The target is an FHA domain-containing protein from Basidiomycota, possibly just one domain of it. The site spans several strands and neighboring loops, mixing hydrophobic and charged side chains.

Target sequence: MNHQTLVNRVKIGDCTFSKGKSNWMYYIIHVHRQSAYLFGRDRLVVDIPIDHPSSSKQHAVLQFRLVQTRNEFGDTKSLVKPFIIDLESANATLVNGEKIPQARYFGLGSGDVIEFGRSTREYVLSPET

Starting antibody Fv: VH: EVQLQQSGAELVRPGASVKLSCTTSGFTDTALSLHWVKQRPEQGLEWIGRLLQAYGLTKYDPKFQGKATITVDTSSNTAYLHLSSLTSEDTAVYYCDGEDVVYDVHYWGPGTSVTVSS VL: DIVMTQSPSSLTVTTGEKVTMTCKSSQSLLESIYDKNSLTWYQQKPGQSPKLLIYWASNRYSGVPDRFTGSGSGTDFTLSISGVQAEDLAVYYCQNSSNSPTTFGAGTKLELK

Structure prediction before any mutation:
């Protein structure tokens, strides 16, 4: 059977209350109906708007993917992991302050900080425990 | 398992156009970056461009701008390379190369021979 | 564009010998966020399409014999074959796979005496 239904387990925080962006505000994104979430400036097409002019209309996608790993005994295990892919945006996508390659999936971990273009808004990946 | 199938050999006249196909299976629908690569007889490999299939994003080597156009029919998992205004310099084998964009693993098709002859 | 320079252009060896070929890039292929080099090696046997040997400079693809070893970092990369066998007759290409447009080296042709 097709198990592309993804776990509803990513929290995305948006937190810029003061100079230096030291405060956090978040909301939970429930992903039981979508495996992917499009970020960008074009509110008509995106799942998560980025309202900063430096962002591209369709900037990046948060994509949940099944990943297979092999243990030391040769057994294969599948798990769902979050990835981000930059869609060749004009001003890049940053993870933990570093630009990620364009048009390639970058694996995300708990606590990773995502930024889009020159926006100072930080999106923090917070998986469910 | 991953498989790539390419259309058959083409014999065409100068000035004509040709449309080559590459049908893929075994990729997840969001992991495929499909590249087209040219190899002239007894020469090396030249990257033409790629299609990030799930998002419809194409990019081309500047040398192929205006010569090559990459399209896709997602309902059949078939990508196409359209070559226009053919000259003898276009005589080559054209490969599709399916990349898993998570791991940079590449799976090559068998190639399509294009011969441009008067 | 990143220029990929392979040397030598050809090698003639006897089975059982160790061979080494190099690939140099005009810019670093180290992607610091991954701590990996975006350098790929392919084998193309006569009349066949290229086949993946090594990705990320040193990772052998599934099914590739362990006599094939990729190494190097930054701008200087090496493919070694310990104990060359008759089926290794091919042209070997390196590729910058970091950013588009990606580029290939001109190849190293391996021939047997």
């Amino acid at each position: 059977m097709n198990h592309q239904t993804l776990v509803n387990r990513v929290k995305i925080g948006d937190c810029t209350f003061s100079k230096g962006k030291s405060n956090w505000m978040y909301y939970i994104i429930h992903v039981h109906r979508q495996s992917a979430y499009l970020f960008g400036r074009d509110r008509l097409v995106v799942d998560i708007p980025i309202d900063h002019p430096s962002s591209s209309k369709q900037h990046a996608v948060l994509q949940f993917r099944l990943v297979q790993t092999r243990n030391e005994f040769g057994d294969t295990k599948s798990l769902v992991k979050p990835f981000i892919i930059d869609l060749e945006s004009a001003n890049a996508t940053l993870v933990n302050g570093e630009k990620i390659p364009q048009a390639r999936y970058f694996g995300l971990g708990s606590g990773d900080v995502i930024e889009f273009g020159r926006s100072t808004r930080e999106y923090v990946l917070s998986p469910e425990t | 398992e991953v498989q790539l199938q390419q259309s058959g050999a083409e014999l065409v006249r100068p000035g004509a156009s040709v449309k080559l196909s590459c049908t893929t299976s075994g990729f997840t629908d969001t992991a495929l970056s499909l590249h087209w690569v040219k190899q002239r007889p007894e020469q090396g490999l030249e990257w033409i461009g790629r299609l990030l299939q799930a998002y419809g994003l194409t990019k081309y080597d500047p040398k192929f701008q205006g010569k090559a156009t990459i399209t896709v029919d997602t309902s059949s998992n078939t990508a196409y390379l359209h070559l226009s205004s053919l000259t003898s310099e276009d005589t080559a084998v054209y490969y599709c190369d399916g990349e898993d964009v998570v791991y940079d693993v590449h799976y090559w098709g068998p190639g399509t021979s294009v011969t441009v002859s008067s | 564009d990143i220029v990929m320079t392979q040397s030598p252009s050809s090698l003639t060896v006897t089975t059982g010998e160790k061979v080494t070929m190099t690939c140099k890039s005009s810019q670093s292929l180290l992607e610091s966020i991954y701590d990996k080099n975006s350098l790929t090696w392919y084998q193309q046997k006569p009349g066949q399409s290229p086949k993946l040997l090594i990705y990320w400079a040193s990772n052998r693809y599934s099914g590739v014999p362990d006599r094939f070893t990729g190494s190097g970092s930054g701008t200087d990369f090496t493919l070694s074959i310990s104990g060359v066998q008759a089926e290794d007759l091919a042209v070997y290409y390196c590729q910058n796979s970091s950013n588009s447009p990606t580029t290939f080296g001109a190849g190293t042709k391996l021939e047997l005496k």

All structures and binding effects here are computed, and none has been tested experimentally. Binder residues carry H: for the heavy chain or L: for the light chain, while target residues have no prefix. Numbering runs sequentially along each chain. Each mutant is made from and compared with the baseline, the best design so far.

## Aromatics in CDR-L1

Does binding go up, down or stay flat with L:E31W and L:S38F?

Up, by prediction, and both edits enter the baseline. L:E31 only grazes P101, whereas the tryptophan lies against K99, I100 and P101. L:F38 meets R104, where the serine had no steady contact. The added coverage probably outweighs a lost hydrogen bond from H:T28 to R65.

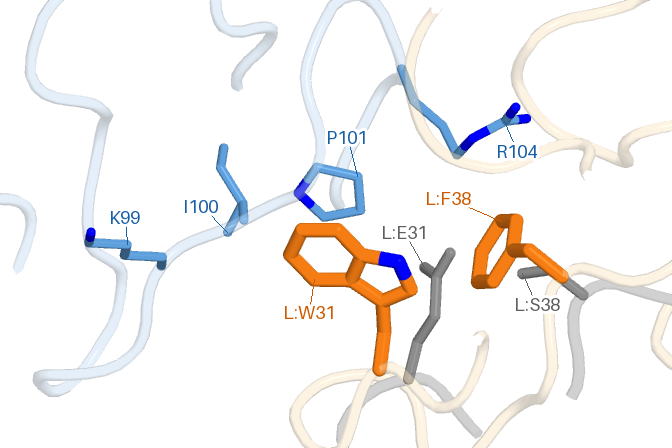
L:E31W and L:S38F beside K99, I100, P101 and R104, with old side chains gray, new ones orange and target residues blue. Here and below, any dashes link polar atoms that lie close in one sampled model; only those that persist from model to model count as bonds in the text.

## Side-chain size in CDR-H3

Should H:V101L with H:D104G count as a gain-of-binding mutant?

Yes, a gain is predicted, and both edits are kept. The leucine preserves the valine's backbone hydrogen bond and packing with Y105, which H:A31 now also touches. The glycine gives up a salt bridge to R104, so the contacts do not readily explain the gain.

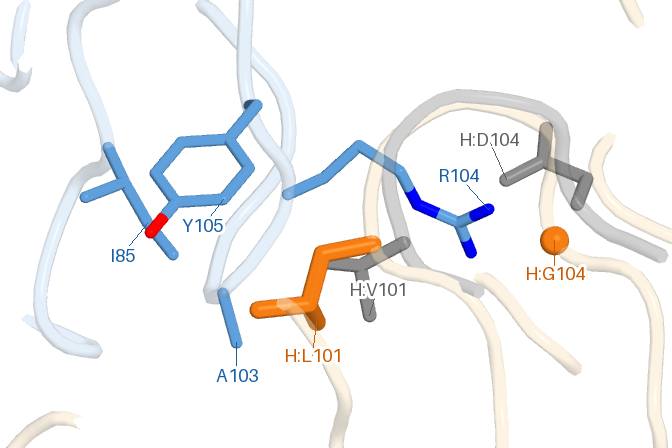
H:V101L and H:D104G with I85, A103, R104 and Y105.

## Replacing two rings

If built, would H:Y55R with L:F38L beat the baseline?

Probably not; it is predicted to fall far short. In the baseline, H:Y55 rests on V61 and I85 and hydrogen-bonds to Q63 and Y105, while L:F38 covers P101 and R104. The mutant cannot be placed reliably, so a charge intruding on a hydrophobic patch is only a possible explanation.

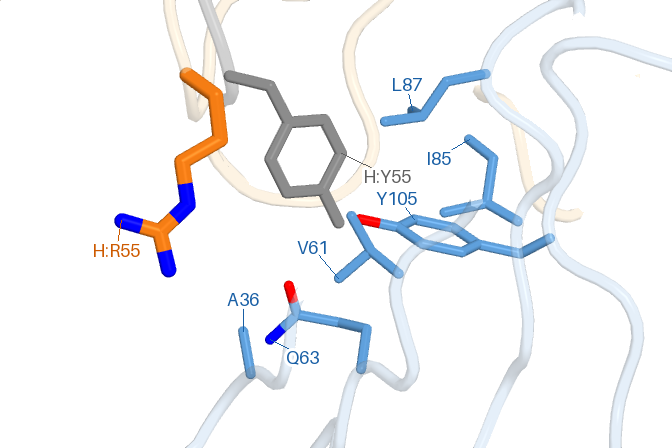
H:Y55R laid onto the baseline's pose, near V61, Q63, I85 and Y105.

## Neighbors in CDR-H2

Which way does binding move with H:A54E and H:Y55L?

Down, as modeled. Unlike the alanine, H:E54 engages Q63 and forms a salt bridge with R65. However, the leucine retains only the tyrosine's V61 contact, suggesting that the new polar contacts cannot make up for the ring.

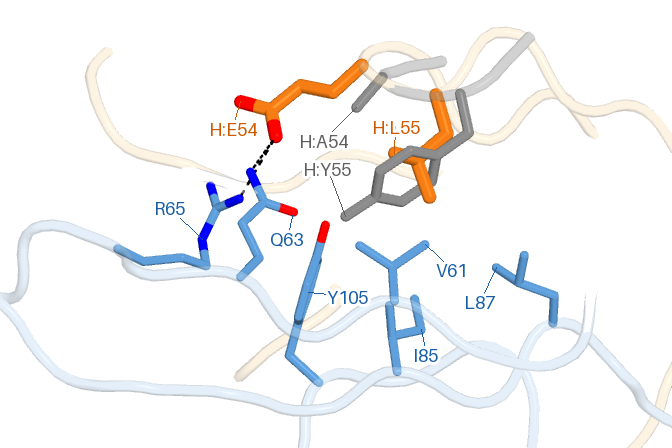
H:A54E and H:Y55L with V61, Q63, R65, I85 and Y105.

## From charges to amides

Is H:D29Q with H:K59N a gain for binding?

No, the predicted effect is neutral, and the baseline stands. H:Q29 loses the aspartate's salt bridge to R65, while H:N59 hydrogen-bonds to E88, which the lysine only brushed. These changes may cancel.

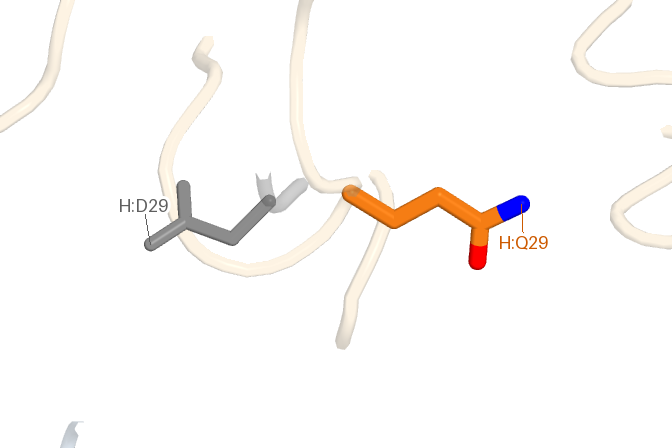
H:D29Q, with the old binder laid onto the new pose and no target residue near enough to draw.

## Two light-chain loops

Would L:W31I with L:S97E outdo the baseline?

Probably not; weaker binding is expected. The isoleucine touches P101 but misses K99 and I100, and L:E97 lacks the serine's backbone hydrogen bond to R104. L:F38 also leaves R104. Reduced coverage of this target loop is a plausible cause.

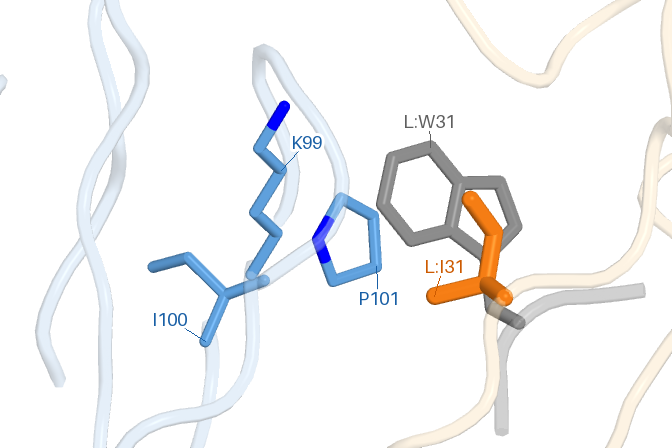
L:W31I beside K99, I100 and P101.

## Aspartate and tyrosine in the CDR3 loops

Up, down or flat: what do H:V102D and L:S98Y do?

Predicted binding goes up, and both edits carry forward. H:D102 trades the valine's contact with Y105 for a salt bridge to R65. L:Y98 just skims Q102, where the serine had no steady contact. The charge pairing seems the likelier contributor, though neither edit is tested alone.

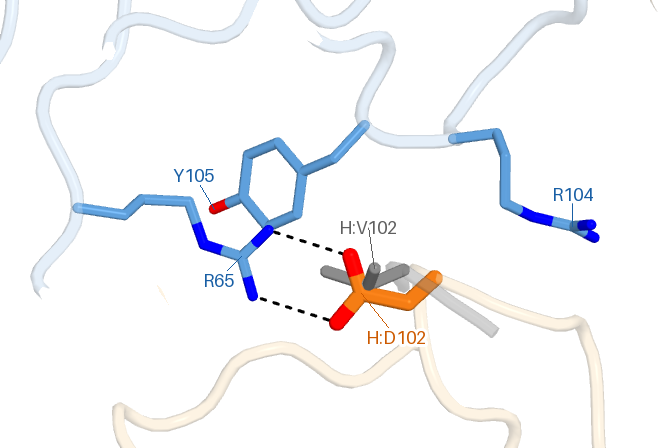
H:V102D with R65, R104 and Y105.

## Smaller side chains on both chains

Does H:Y55L with L:I33S gain binding?

No, a large loss is predicted. The leucine loses the tyrosine's packing and hydrogen bonds, and heavy-chain contacts with R65, A103 and Y105 fall away elsewhere. L:S33 gives up E98 but keeps I100 and F106 and hydrogen-bonds to the K99 backbone. Given its earlier showing, H:Y55L is the main suspect.

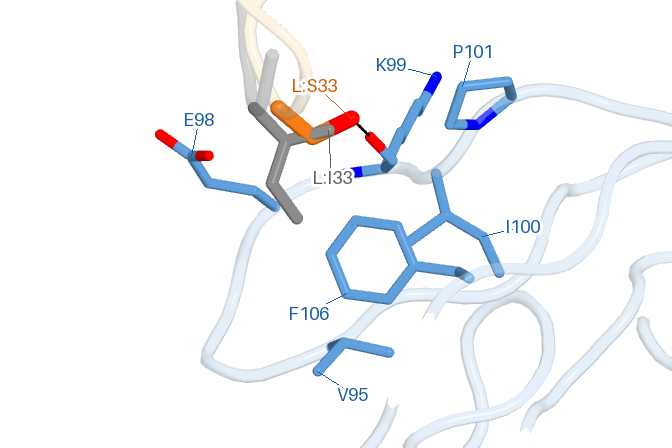
L:I33S among E98, K99, I100 and F106.

## The CDR1 loops

Would a mutant carrying H:D29L and L:I33S bind better than the baseline?

Probably not; they are modeled as even, so neither edit is kept. H:L29 exchanges the R65 salt bridge for contacts with L66 and Q68. L:S33 loses E98 and F106 but again finds the K99 backbone. Tolerance of serine here further implicates H:Y55L in the previous loss.

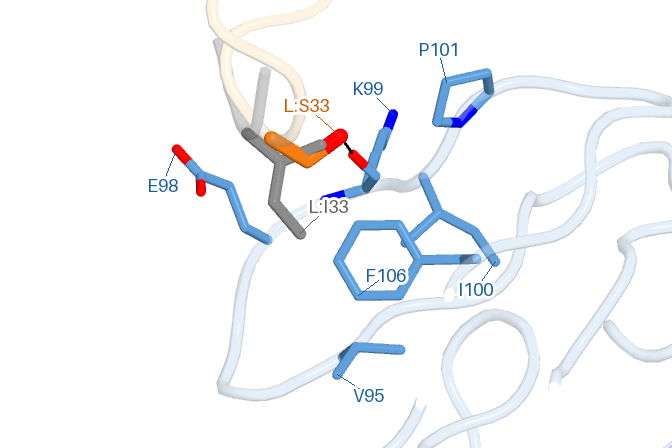
L:I33S near V95, E98, K99, I100 and F106.

## A new base and a new acid

Does binding rise, fall or hold with H:K59R and L:S32D?

It holds, by prediction, and the baseline is unchanged. H:K59 by now forms a salt bridge with E88; arginine keeps it and adds packing and a hydrogen bond to that residue's backbone, without evident benefit. L:D32, like the serine, hardly reaches E98.

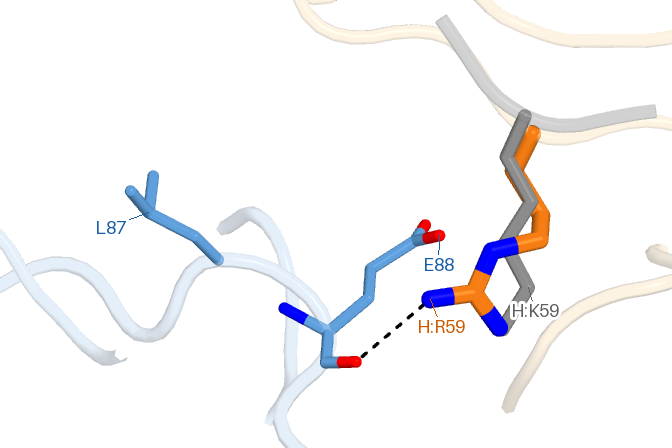
H:K59R beside L87 and E88.

## Glutamate and alanine in the CDR3 loops

Should H:L101E with L:S100A be considered a gain?

No, computed binding drops sharply. The glutamate loses the leucine's packing and backbone pairing with Y105, perhaps because a charge sits poorly against that ring. The alanine cannot make the serine's hydrogen bond to E88, and the H:K59 salt bridge to E88 also disappears.

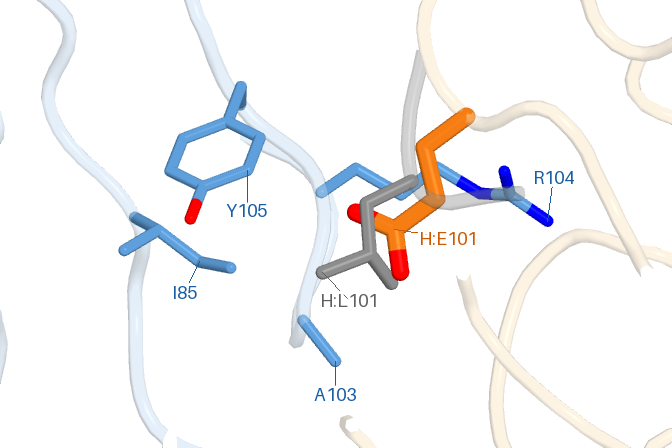
H:L101E with I85, A103, R104 and Y105.

## Aromatics in CDR-H2

If made, would H:R50Y with H:Y55F surpass the baseline?

Probably not; a tie is predicted, and the baseline stays. H:Y50 replaces the E88 salt bridge with a hydrogen bond and leans on E88 and A103. H:F55 lacks the tyrosine's hydrogen bonds but keeps V61 and I85 and adds L87. Set against leucine and arginine, this suggests the ring matters more than its hydroxyl.

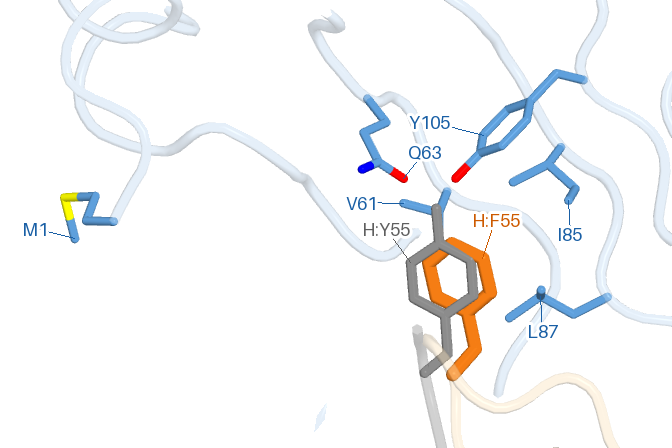
H:Y55F among V61, Q63, I85, L87 and Y105.

## At the interface edge

How does binding respond to H:Y103N and L:Y98M?

It is predicted to go down. H:N103 loses a faint contact with R104, and L:M98 remains as marginal at Q102 as the tyrosine. The cost may be indirect, since H:L101 loses its backbone bond to Y105 and H:D29 its salt bridge to R65.

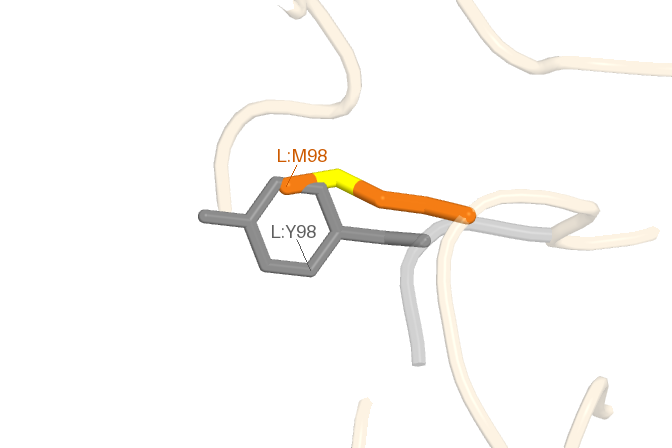
L:Y98M, with no target residue close enough to show.

## More bulk in the heavy chain

Is H:A31M with H:D102W a gain-of-binding mutant?

No, it is expected to lose binding. H:M31 contacts I85 instead of Y105, and H:W102 spreads over R65, F83 and Y105 without the aspartate's salt bridge. H:Y55 loses I85 and its hydrogen bonds, possibly through crowding.

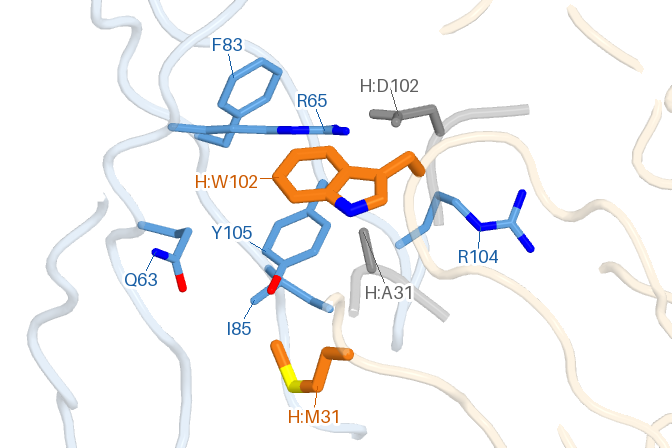
H:A31M and H:D102W with R65, F83, I85 and Y105.

## Serines in the light chain

Would L:I33S with L:N99S beat the baseline?

Probably not; predicted binding is level, and neither edit is adopted. L:S33 no longer nestles against E98 but keeps its backbone hydrogen bond there, still meets I100 and F106, and adds the K99 backbone. L:S99, like the asparagine, scarcely contacts Q102.

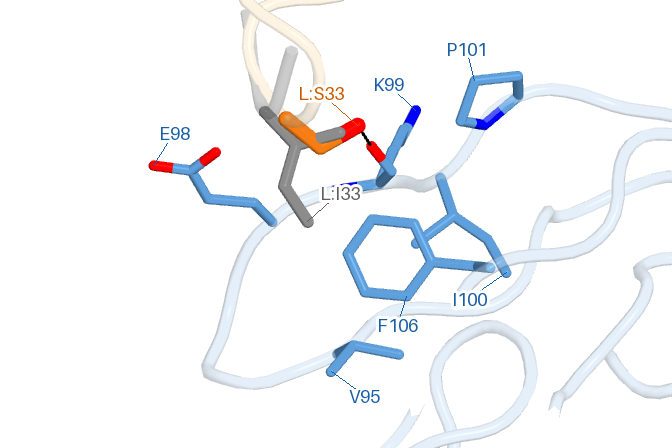
L:I33S beside E98, K99, I100 and F106.

## Arginine and threonine in the light chain

Is binding up, down or flat with L:I33R and L:S100T?

Down, in the prediction. The arginine reaches the V95 backbone but loses I100 and the backbone hydrogen bond to E98. The threonine preserves the serine's bond to E88. Both isoleucine and serine at L:33 touch I100, so its loss may matter.

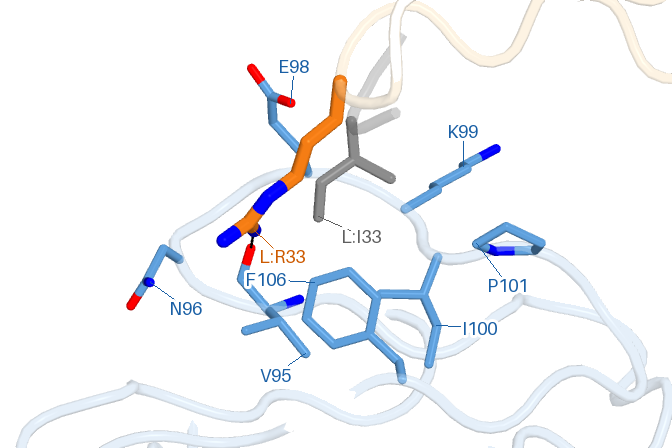
L:I33R near V95, E98, I100 and F106.

## Enlarging two small residues

Do H:G104R and L:S32N bring a gain?

No, modeled binding weakens. Where the glycine left room, the arginine presses against the target's R104, and H:L101 loses its backbone bond to Y105. Repulsion between like charges is a likely cause, as L:N32 stays as peripheral to E98 as the serine.

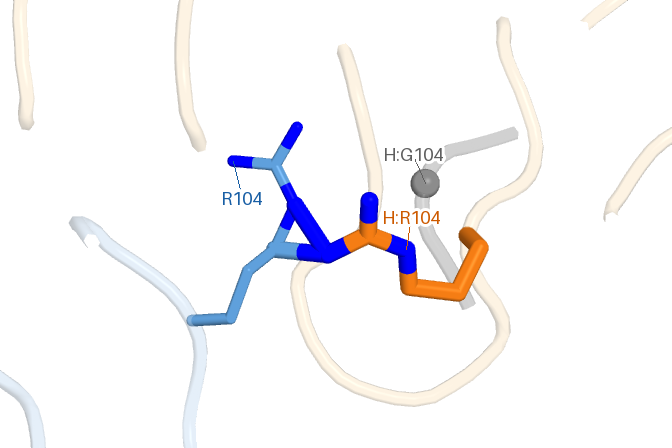
H:G104R beside the target's R104.

## What does this target want from a binder?

The best design carries H:V101L, H:V102D, H:D104G, L:E31W, L:S38F and L:S98Y. It is predicted to bind far better than the start, with a confidently modeled interface.

Final sequence: VH: EVQLQQSGAELVRPGASVKLSCTTSGFTDTALSLHWVKQRPEQGLEWIGRLLQAYGLTKYDPKFQGKATITVDTSSNTAYLHLSSLTSEDTAVYYCDGEDLDYGVHYWGPGTSVTVSS VL: DIVMTQSPSSLTVTTGEKVTMTCKSSQSLLWSIYDKNFLTWYQQKPGQSPKLLIYWASNRYSGVPDRFTGSGSGTDFTLSISGVQAEDLAVYYCQNSYNSPTTFGAGTKLELK

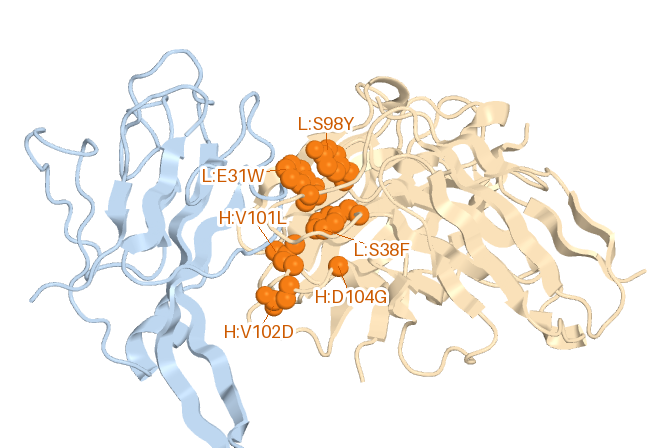
The final complex, with the target pale blue, the binder pale orange and side chains that differ from the start as orange spheres.

The predictions favor an aromatic ring at H:55 over V61 and I85, and a hydrophobic residue at H:101 whose backbone pairs with Y105. They also favor broad coverage of the loop from K99 to F106, supplied by L:W31, L:Y34 and L:F38. At L:33, either isoleucine or serine can maintain contact with I100.

Around this core, the favored design matches charges: H:D29 and H:D102 face R65, H:E99 faces R104, and H:R50 and H:K59 face E88. Of these, H:D29, H:R50 and H:K59 appear replaceable.

The predictions argue against leucine or arginine at H:55, glutamate at H:101, arginine at H:104 or L:33, and added bulk at H:31 and H:102 together. Even peripheral edits appear costly when they disturb the backbone pairing with Y105. Because every mutant combines two edits, these single-position preferences remain inferences.